A surface that mixes greasy side chains with amides and charges poses a chemical problem: a binder must cover the nonpolar parts without stranding polar groups away from water. The target here is an AbiV family abortive infection protein from Flavobacteriaceae.

Target sequence: MEVKEKYLRAIYLTNEHSKELFNDAEFLYKNNKKERAYTFYHFSFEEAGRLFILAKAFYNCILGEIGEKDLNYKYLEGKGYQKHIEKLKESTLKMFIIPFLKVKSAEDEKVLLDSYDQMEKDISRLNSNKNKSIYIHFEGNDFKSPKDLITNDDLEYIRSLAELQLINIENLLNNFPKIGDNLDEYKRKVLQQKKERESLESN

Starting binder, a 76-residue minibinder: SRKSKSFYEHYPDPESVEIADEYFDIMERFNNGEDAEKLYDEAMELLKKAYAIPKLPFLIYFILQLLSFIYLFIVS

Modelled complex:
Amino acid sequence: MEVKEKYLRAIYLTNEHSKELFNDAEFLYKNNKKERAYTFYHFSFEEAGRLFILAKAFYNCILGEIGEKDLNYKYLEGKGYQKHIEKLKESTLKMFIIPFLKVKSAEDEKVLLDSYDQMEKDISRLNSNKNKSIYIHFEGNDFKSPKDLITNDDLEYIRSLAELQLINIENLLNNFPKIGDNLDEYKRKVLQQKKERESLESN
Amino acid sequence: SRKSKSFYEHYPDPESVEIADEYFDIMERFNNGEDAEKLYDEAMELLKKAYAIPKLPFLIYFILQLLSFIYLFIVS
Repeated sequence: MEVKEKYLRAIYLTNEHSKELFNDAEFLYKNNKKERAYTFYHFSFEEAGRLFILAKAFYNCILGEIGEKDLNYKYLEGKGYQKHIEKLKESTLKMFIIPFLKVKSAEDEKVLLDSYDQMEKDISRLNSNKNKSIYIHFEGNDFKSPKDLITNDDLEYIRSLAELQLINIENLLNNFPKIGDNLDEYKRKVLQQKKERESLESN
Repeated sequence: SRKSKSFYEHYPDPESVEIADEYFDIMERFNNGEDAEKLYDEAMELLKKAYAIPKLPFLIYFILQLLSFIYLFIVS
């Protein structure tokens, strides 16, 4: 089995796992286990970040920008595949800096950079809330449980994030090959579409 | 393929609904192979609309994600 095929299988496996975590959260939510539900919604959202790390690697390999020999565990480790913060960053797509260099105006660039800064603040809050959903914390000169620290607004926020991300993944995968598809044929289709798009832009 | 029920429950106001509807429309058209350069421009305008609404910070995340996916199709 080629490395790019292993990555494609991992992408679909990760999507299924993200959906399982969401469904577990939904069960806990419906059974009035709000702080437990928060934890599982967060894990579903975080797992999406792992999926996007794999998807970027797979797509770059298809385009020939990364060789199959270079798609090893050290590559994934360097992308933060096992790290909670990097998974959150990928799920919020902090990788957008490079696209910002292609914007048409300084005004558009400012909006993109300001939007990025807002994501940085939200990522820190998400990680803090995940910890608050799991552990007893010492805060404000008292010990507080997840029930004291996780608000209904926090819960609905993470639930909405996780749900939107599952929908977004589903839309992304509609454009991906299926398991067992000919990946050389897929590569030719992607490169041909790119050529056609570039030709229209030149005219 | 389906709109988020949780988002529309929390942000039922017309401005937020319009932003979300446009987001899902652009994503669907992108998935259907519509012109990526056009969709990138539409997504950038949508980001500017969403940025002007203080209560929609997490839709900013998904619009940026959409921009990134479209950008990868424009460049390699």

Nothing was measured; every structure and outcome below comes from computational prediction. All swaps are in the binder, and each design is built on and compared with the best design so far.

## Design 1: positions 62 and 69

If you try Phe62 to Pro with Phe69 to Ile, what do you anticipate for binding? A predicted improvement, and both swaps are carried forward.

Both sit in the binder's fourth helix. Pro62 keeps the target's Leu161 and Leu164, gives up Gln165 and adds a backbone hydrogen bond to Asn168. Ile69 extends from the target's Leu172 to Phe52 and Asn168. Smaller nonpolar groups may let the helix seat better, though neither swap can be credited separately.

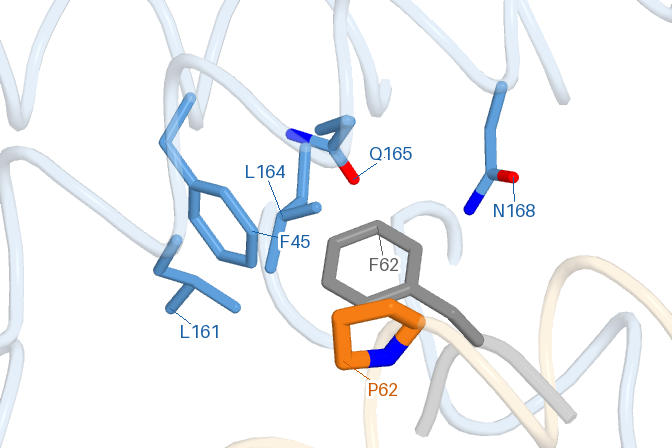
Phe62 to Pro near Leu161, Leu164 and Asn168, with the old side chain gray, the new one orange and target residues blue. Only one of the repeated predictions is pictured each time, with dashes for its possible hydrogen bonds; only those that persist from model to model count as bonds in the text.

## Design 2: positions 61 and 68

Does Tyr61 to Phe with Ser68 to Val make a stronger binder or a weaker one? A weaker one, by prediction.

Without its hydroxyl, the ring at 61 keeps the target's Phe45, Met119 and Leu161 but loses Thr92. Further along the fourth helix, Val68 packs against the target's Phe96, which serine only grazed. That extra nonpolar contact does not rescue the pair.

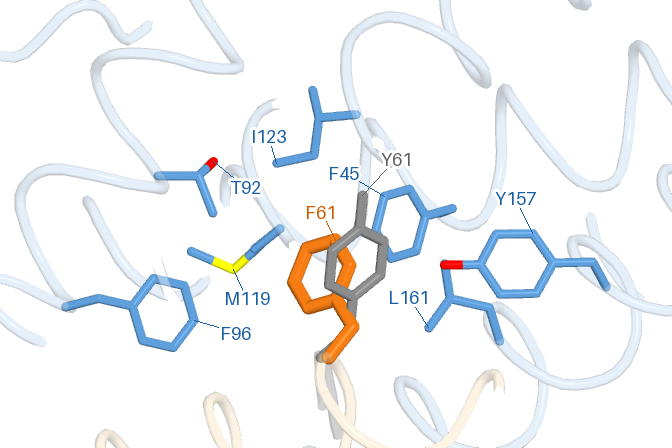
Tyr61 to Phe near the target's Phe45, Thr92, Met119 and Leu161.

## Design 3: positions 7 and 73

Were the binder to carry Phe7 to Pro and Phe73 to Leu, how would it fare? Likely far worse.

Leu73 retains the target's Tyr59 and Asn175 but loses Leu172 and Phe176. In the first helix, Pro7 rests on the target's Leu164, where phenylalanine made only glancing contact, while binder Ser4 and Ser6 lose hydrogen bonds to the target's Glu163. Lost aromatic packing, a distorted helix or both could be responsible.

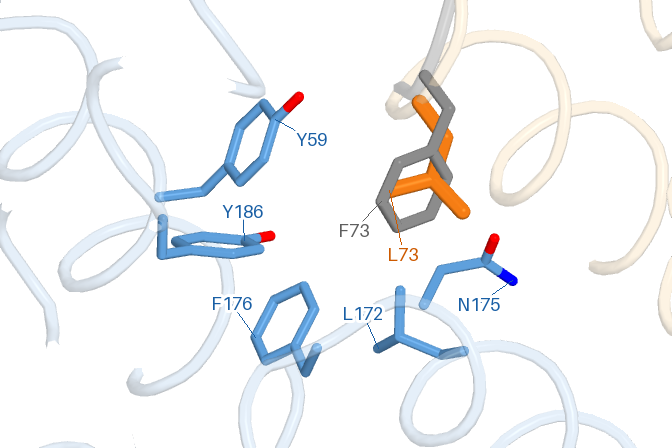
Phe73 to Leu near the target's Tyr59, Leu172, Asn175 and Phe176.

## Design 4: position 62

What would you expect from Pro62 to Lys? A large predicted decline.

Proline lay against the target's Leu161 and Leu164; with lysine, no reliable bound arrangement emerges. Burying a long, charged side chain against leucines is probably too costly.

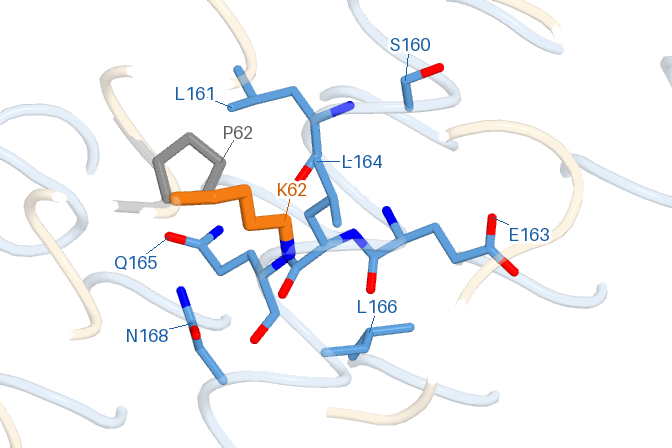
Pro62 to Lys, overlaid on the earlier pose, near the target's Leu161, Leu164 and Asn168.

## Design 5: positions 4 and 69

Is a binder with Ser4 to Pro and Ile69 to Val stronger or weaker? Weaker, in the model.

In the opening loop, Pro4 lies against the target's Glu163, Leu164 and Ile167 but cannot donate serine's hydrogen bond to Glu163. Val69, a carbon shorter, keeps the target's Leu172 and loses Phe52 and Asn168. Either loss could matter.

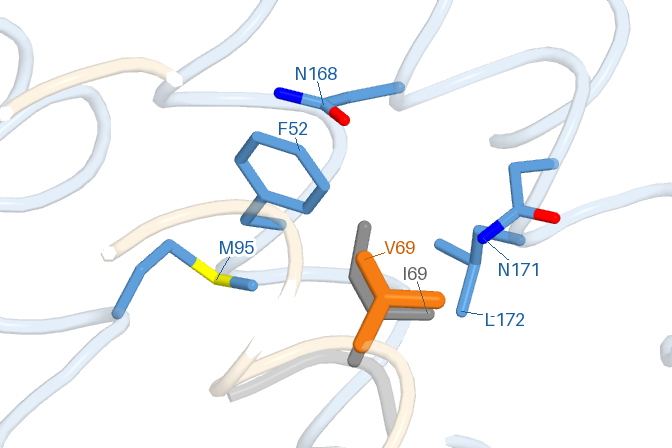
Ile69 to Val near the target's Phe52, Asn168 and Leu172.

## Design 6: positions 6 and 65

How would Ser6 to Asp with Gln65 to Asn fare? Likely worse than the best design so far.

Asp6 gains a salt bridge to the target's Arg159, but trades serine's side-chain hydrogen bond to Glu163 for a meeting of like charges. The shorter Asn65 still bonds to the target's Gln165 but loses Ser91, Asn168 and Phe52. Repulsion and reduced reach are both plausible causes.

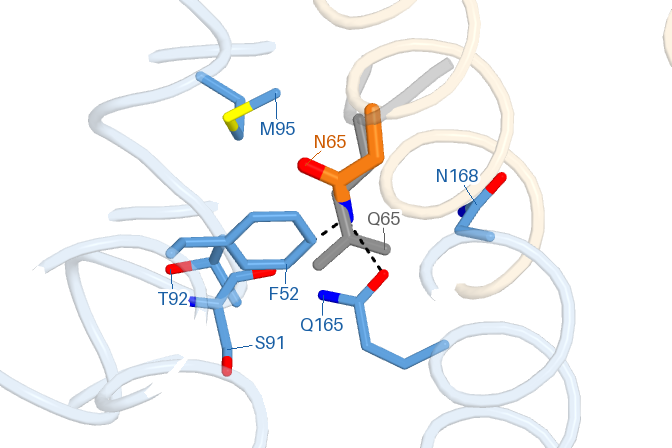
Gln65 to Asn near the target's Phe52, Ser91, Gln165 and Asn168.

## Design 7: positions 27 and 71

What do you anticipate from Met27 to Gln with Tyr71 to Phe? Essentially no change in predicted binding.

In the second helix, Gln27 gives up methionine's contact with the target's Ile167 and hydrogen-bonds to Asn168. Phe71 keeps the target's Lys102 and adds Ile98. The swaps may be harmless or may cancel; neither is kept.

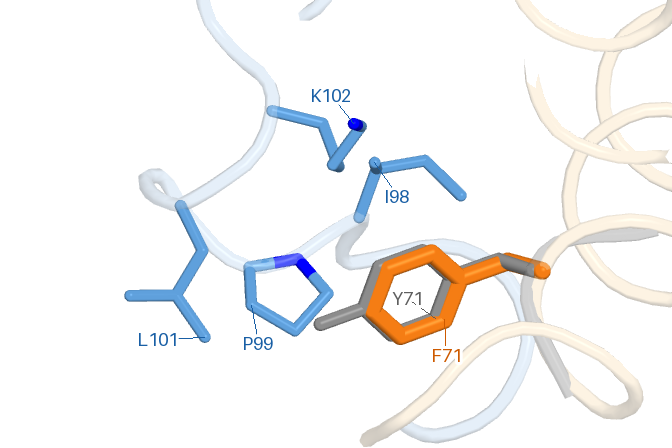
Tyr71 to Phe near the target's Ile98 and Lys102.

## Design 8: position 61

Does Tyr61 to Phe alone strengthen or weaken the binder? Neither; predicted binding is about equal, and tyrosine stays.

The ring exchanges the target's Thr92 for Ile123 while holding Phe45, Met119 and Leu161. The hydroxyl seems dispensable, which points to Ser68 to Val as the likelier problem in design 2.

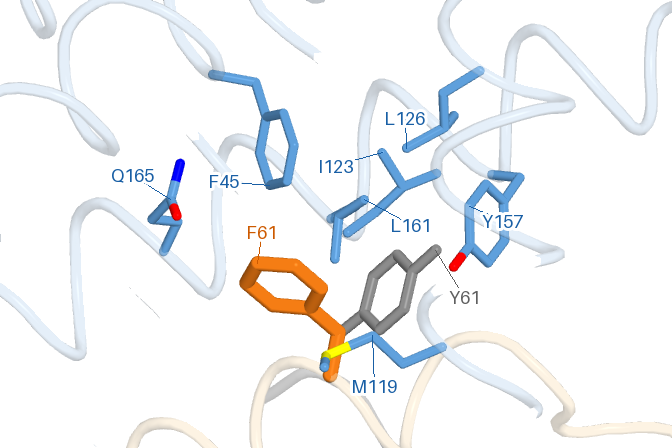
Tyr61 to Phe near the target's Phe45, Met119, Ile123 and Leu161.

## Design 9: position 9

Were the binder to carry Glu9 to Asp, how would it compare? Likely on par, so glutamate stays.

Glu9, in the first helix, forms a salt bridge with the target's Arg159. The shorter aspartate makes no lasting contact, suggesting that this bridge contributes little.

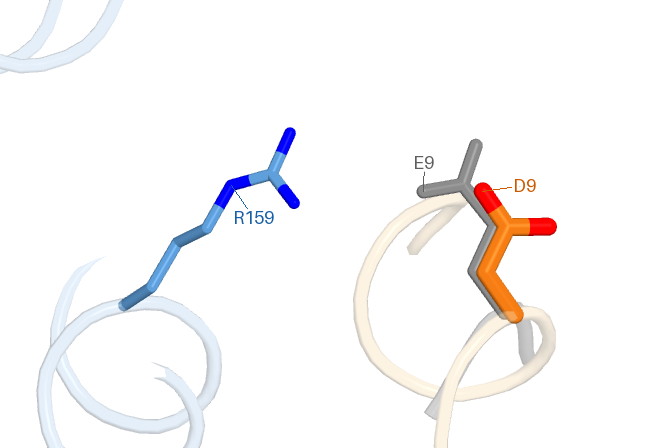
Glu9 to Asp near the target's Arg159.

## Design 10: position 9

If you try Glu9 to Tyr, what happens to binding? It is predicted to fall sharply.

Tyrosine also finds no steady partner, but losing the Arg159 bridge was tolerated with aspartate. Here binder Ser4, Ser6 and Phe24 also lose contacts with the target's Leu164, Glu163 and Ile167, respectively. The bulky ring may shift the binder, although its own contacts do not explain the drop.

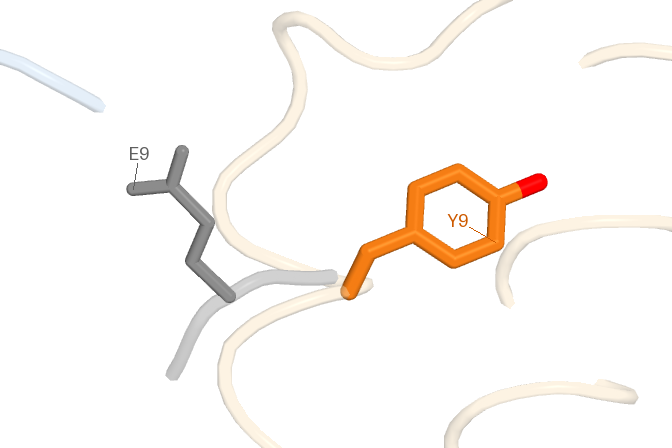
Glu9 to Tyr, with the old binder overlaid on the new pose and no target residue near enough to draw.

## Design 11: position 7

Is the Phe7 to Gln variant a stronger binder or a weaker one? The prediction is weaker.

Phenylalanine only brushes the target's Ser160, Glu163 and Leu164. Glutamine settles against Glu163, yet binder Ser4 loses its hold on Glu163 and Leu164, as it did in design 3. The ring may help position the binder's amino-terminal end.

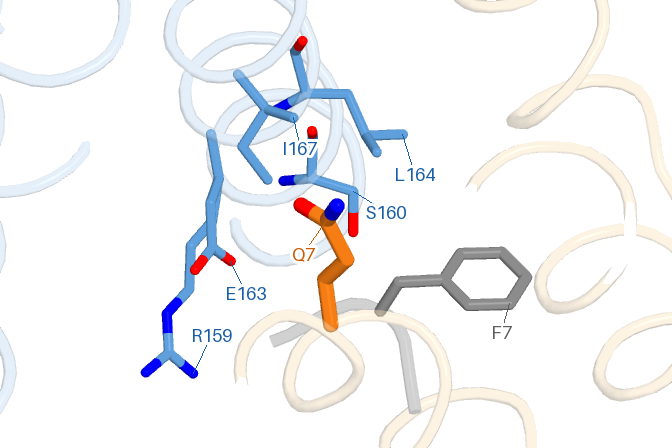
Phe7 to Gln near the target's Ser160, Glu163 and Leu164.

## Design 12: positions 2 and 72

How would Arg2 to Val with Leu72 to Ile fare? Likely about the same, and neither is kept.

Val2, in the opening loop, retains the target's Ile167 but forfeits salt bridges to Glu163 and Glu170. Ile72 adds the target's Phe96 to its contact with Tyr59. Either those bridges matter little or the new packing offsets them.

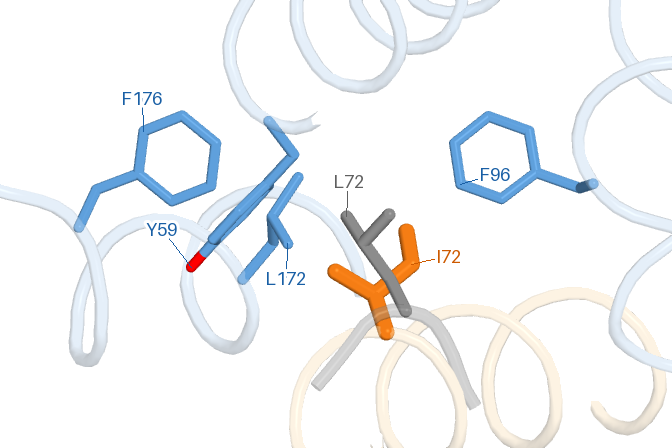
Leu72 to Ile near the target's Tyr59 and Phe96.

## Design 13: position 41

What do you expect from Asp41 to Glu? A decline in modelled binding.

Asp41, in the third helix, forms a salt bridge with Lys104 in a target loop. Glutamate has the same charge but hardly meets that lysine, so its extra carbon probably misplaces the carboxylate.

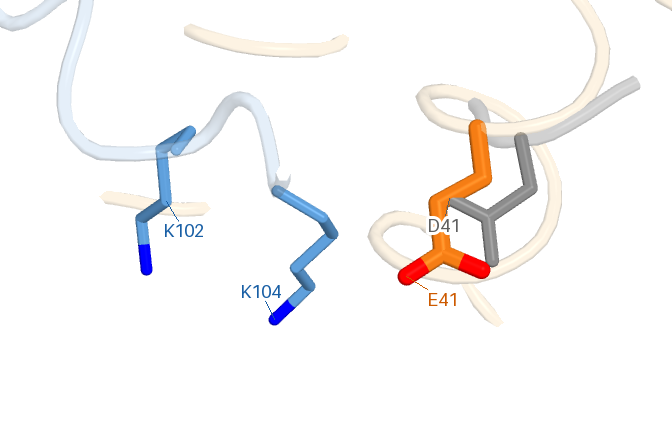
Asp41 to Glu near the target's Lys102 and Lys104.

## Design 14: positions 47 and 69

Does Leu47 to Phe with Ile69 to Lys give a stronger or weaker binder? A much weaker one, by prediction.

Leu47, in the third helix, touched the target's Val111, and Ile69 lay against Phe52, Asn168 and Leu172. The variant has no dependable pose. A buried charge at 69 is a reasonable suspect, but crowding at 47 cannot be excluded.

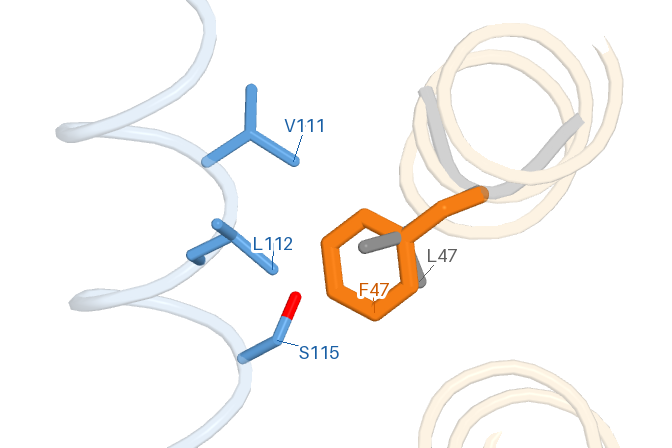
Leu47 to Phe, overlaid on the earlier pose, near the target's Val111, Leu112 and Ser115.

## Design 15: position 62

Were the binder to carry Pro62 to Val, how would it fare? Likely better, and the swap is carried forward.

Valine keeps the target's Leu164 and the backbone bond to Asn168, though it loses Leu161. Nearby, binder Pro57 and Phe58 gain contacts with the target's Tyr157. Valine is compact and nonpolar like proline, but restores a backbone NH, which may steady the helix.

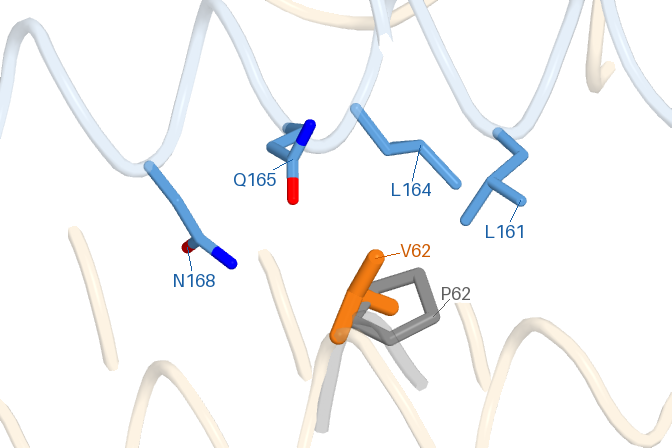
Pro62 to Val near the target's Leu161, Leu164 and Asn168.

## Design 16: position 58

If you try Phe58 to Pro, what do you anticipate? A predicted improvement, so proline is kept.

In the loop before the fourth helix, Pro58 still packs against the target's Tyr157, Ser160 and Leu161, but loses Leu164 and a backbone bond to Tyr157. Binder Tyr61 and Ser68 now reach the target's Ile97. A smaller, stiffer residue may let the helix settle more snugly.

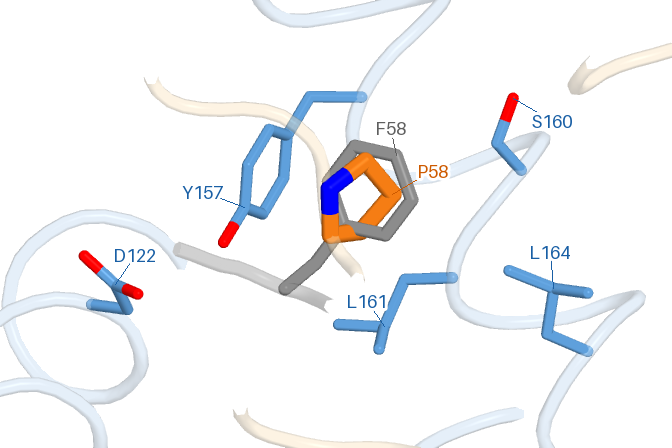
Phe58 to Pro near the target's Tyr157, Ser160, Leu161 and Leu164.

## Design 17: position 37

Does Glu37 to Asp make the binder stronger or weaker? Neither; it is predicted to bind equivalently, and glutamate stays.

Glu37, in the third helix, rests against the target's Lys102, and aspartate turns that contact into a salt bridge. Both acids sit near the target's like-charged Glu201, which may limit any benefit.

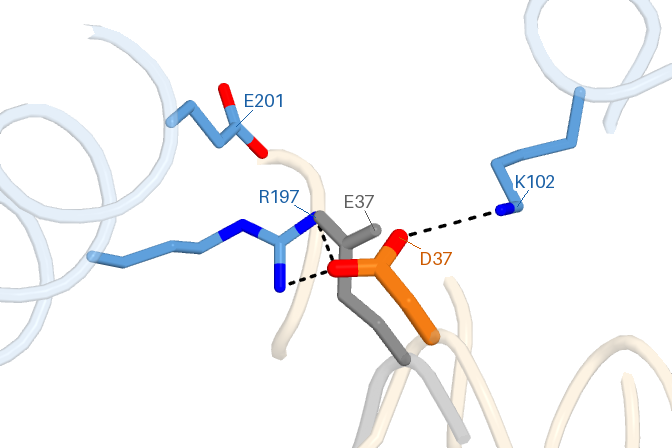
Glu37 to Asp near the target's Lys102 and Glu201.

## What this target wants

Design 16 is the best overall. It carries Phe58 to Pro, Phe62 to Val and Phe69 to Ile, and is predicted to bind far better than the start, with a confidently modelled interface.

Final sequence: SRKSKSFYEHYPDPESVEIADEYFDIMERFNNGEDAEKLYDEAMELLKKAYAIPKLPPLIYVILQLLSIIYLFIVS

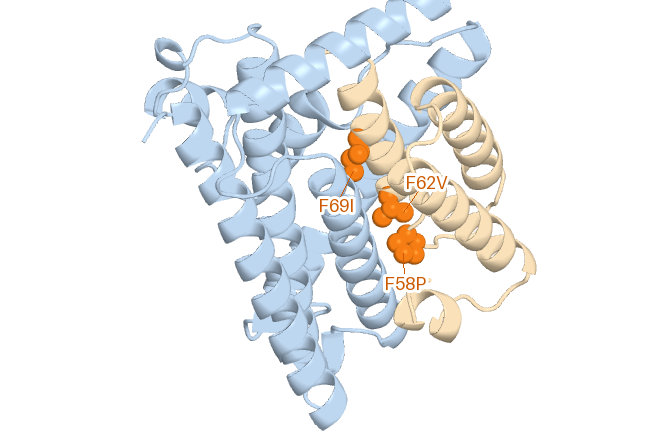
The final complex, with the target pale blue, the binder pale orange and side chains that differ from the start as orange spheres.

The predictions favor a snug, largely nonpolar face along the binder's fourth helix and the loop before it. That means proline at 58 against the target's Tyr157 and Leu161, valine at 62 against Leu164, and either tyrosine or phenylalanine at 61 against Phe45 and Met119. Paired swaps suggest, less firmly, keeping isoleucine at 69 against the target's Phe52 and Leu172, and phenylalanine at 73 against Leu172 and Phe176.

Polar side chains appear to need the right length. The predictions favor binder Asp41 for the target's Lys104 and, more tentatively, Gln65 for Gln165 and Asn168, Ser4 and Ser6 for Glu163, and serine at 68 beside Phe96. Binder Phe7 is worth keeping despite its light contact.

They disfavor lysine at 62 and possibly 69, tyrosine at 9, glutamine at 7 and glutamate at 41. Salt bridges from binder positions 9 and 37 seem to make little difference.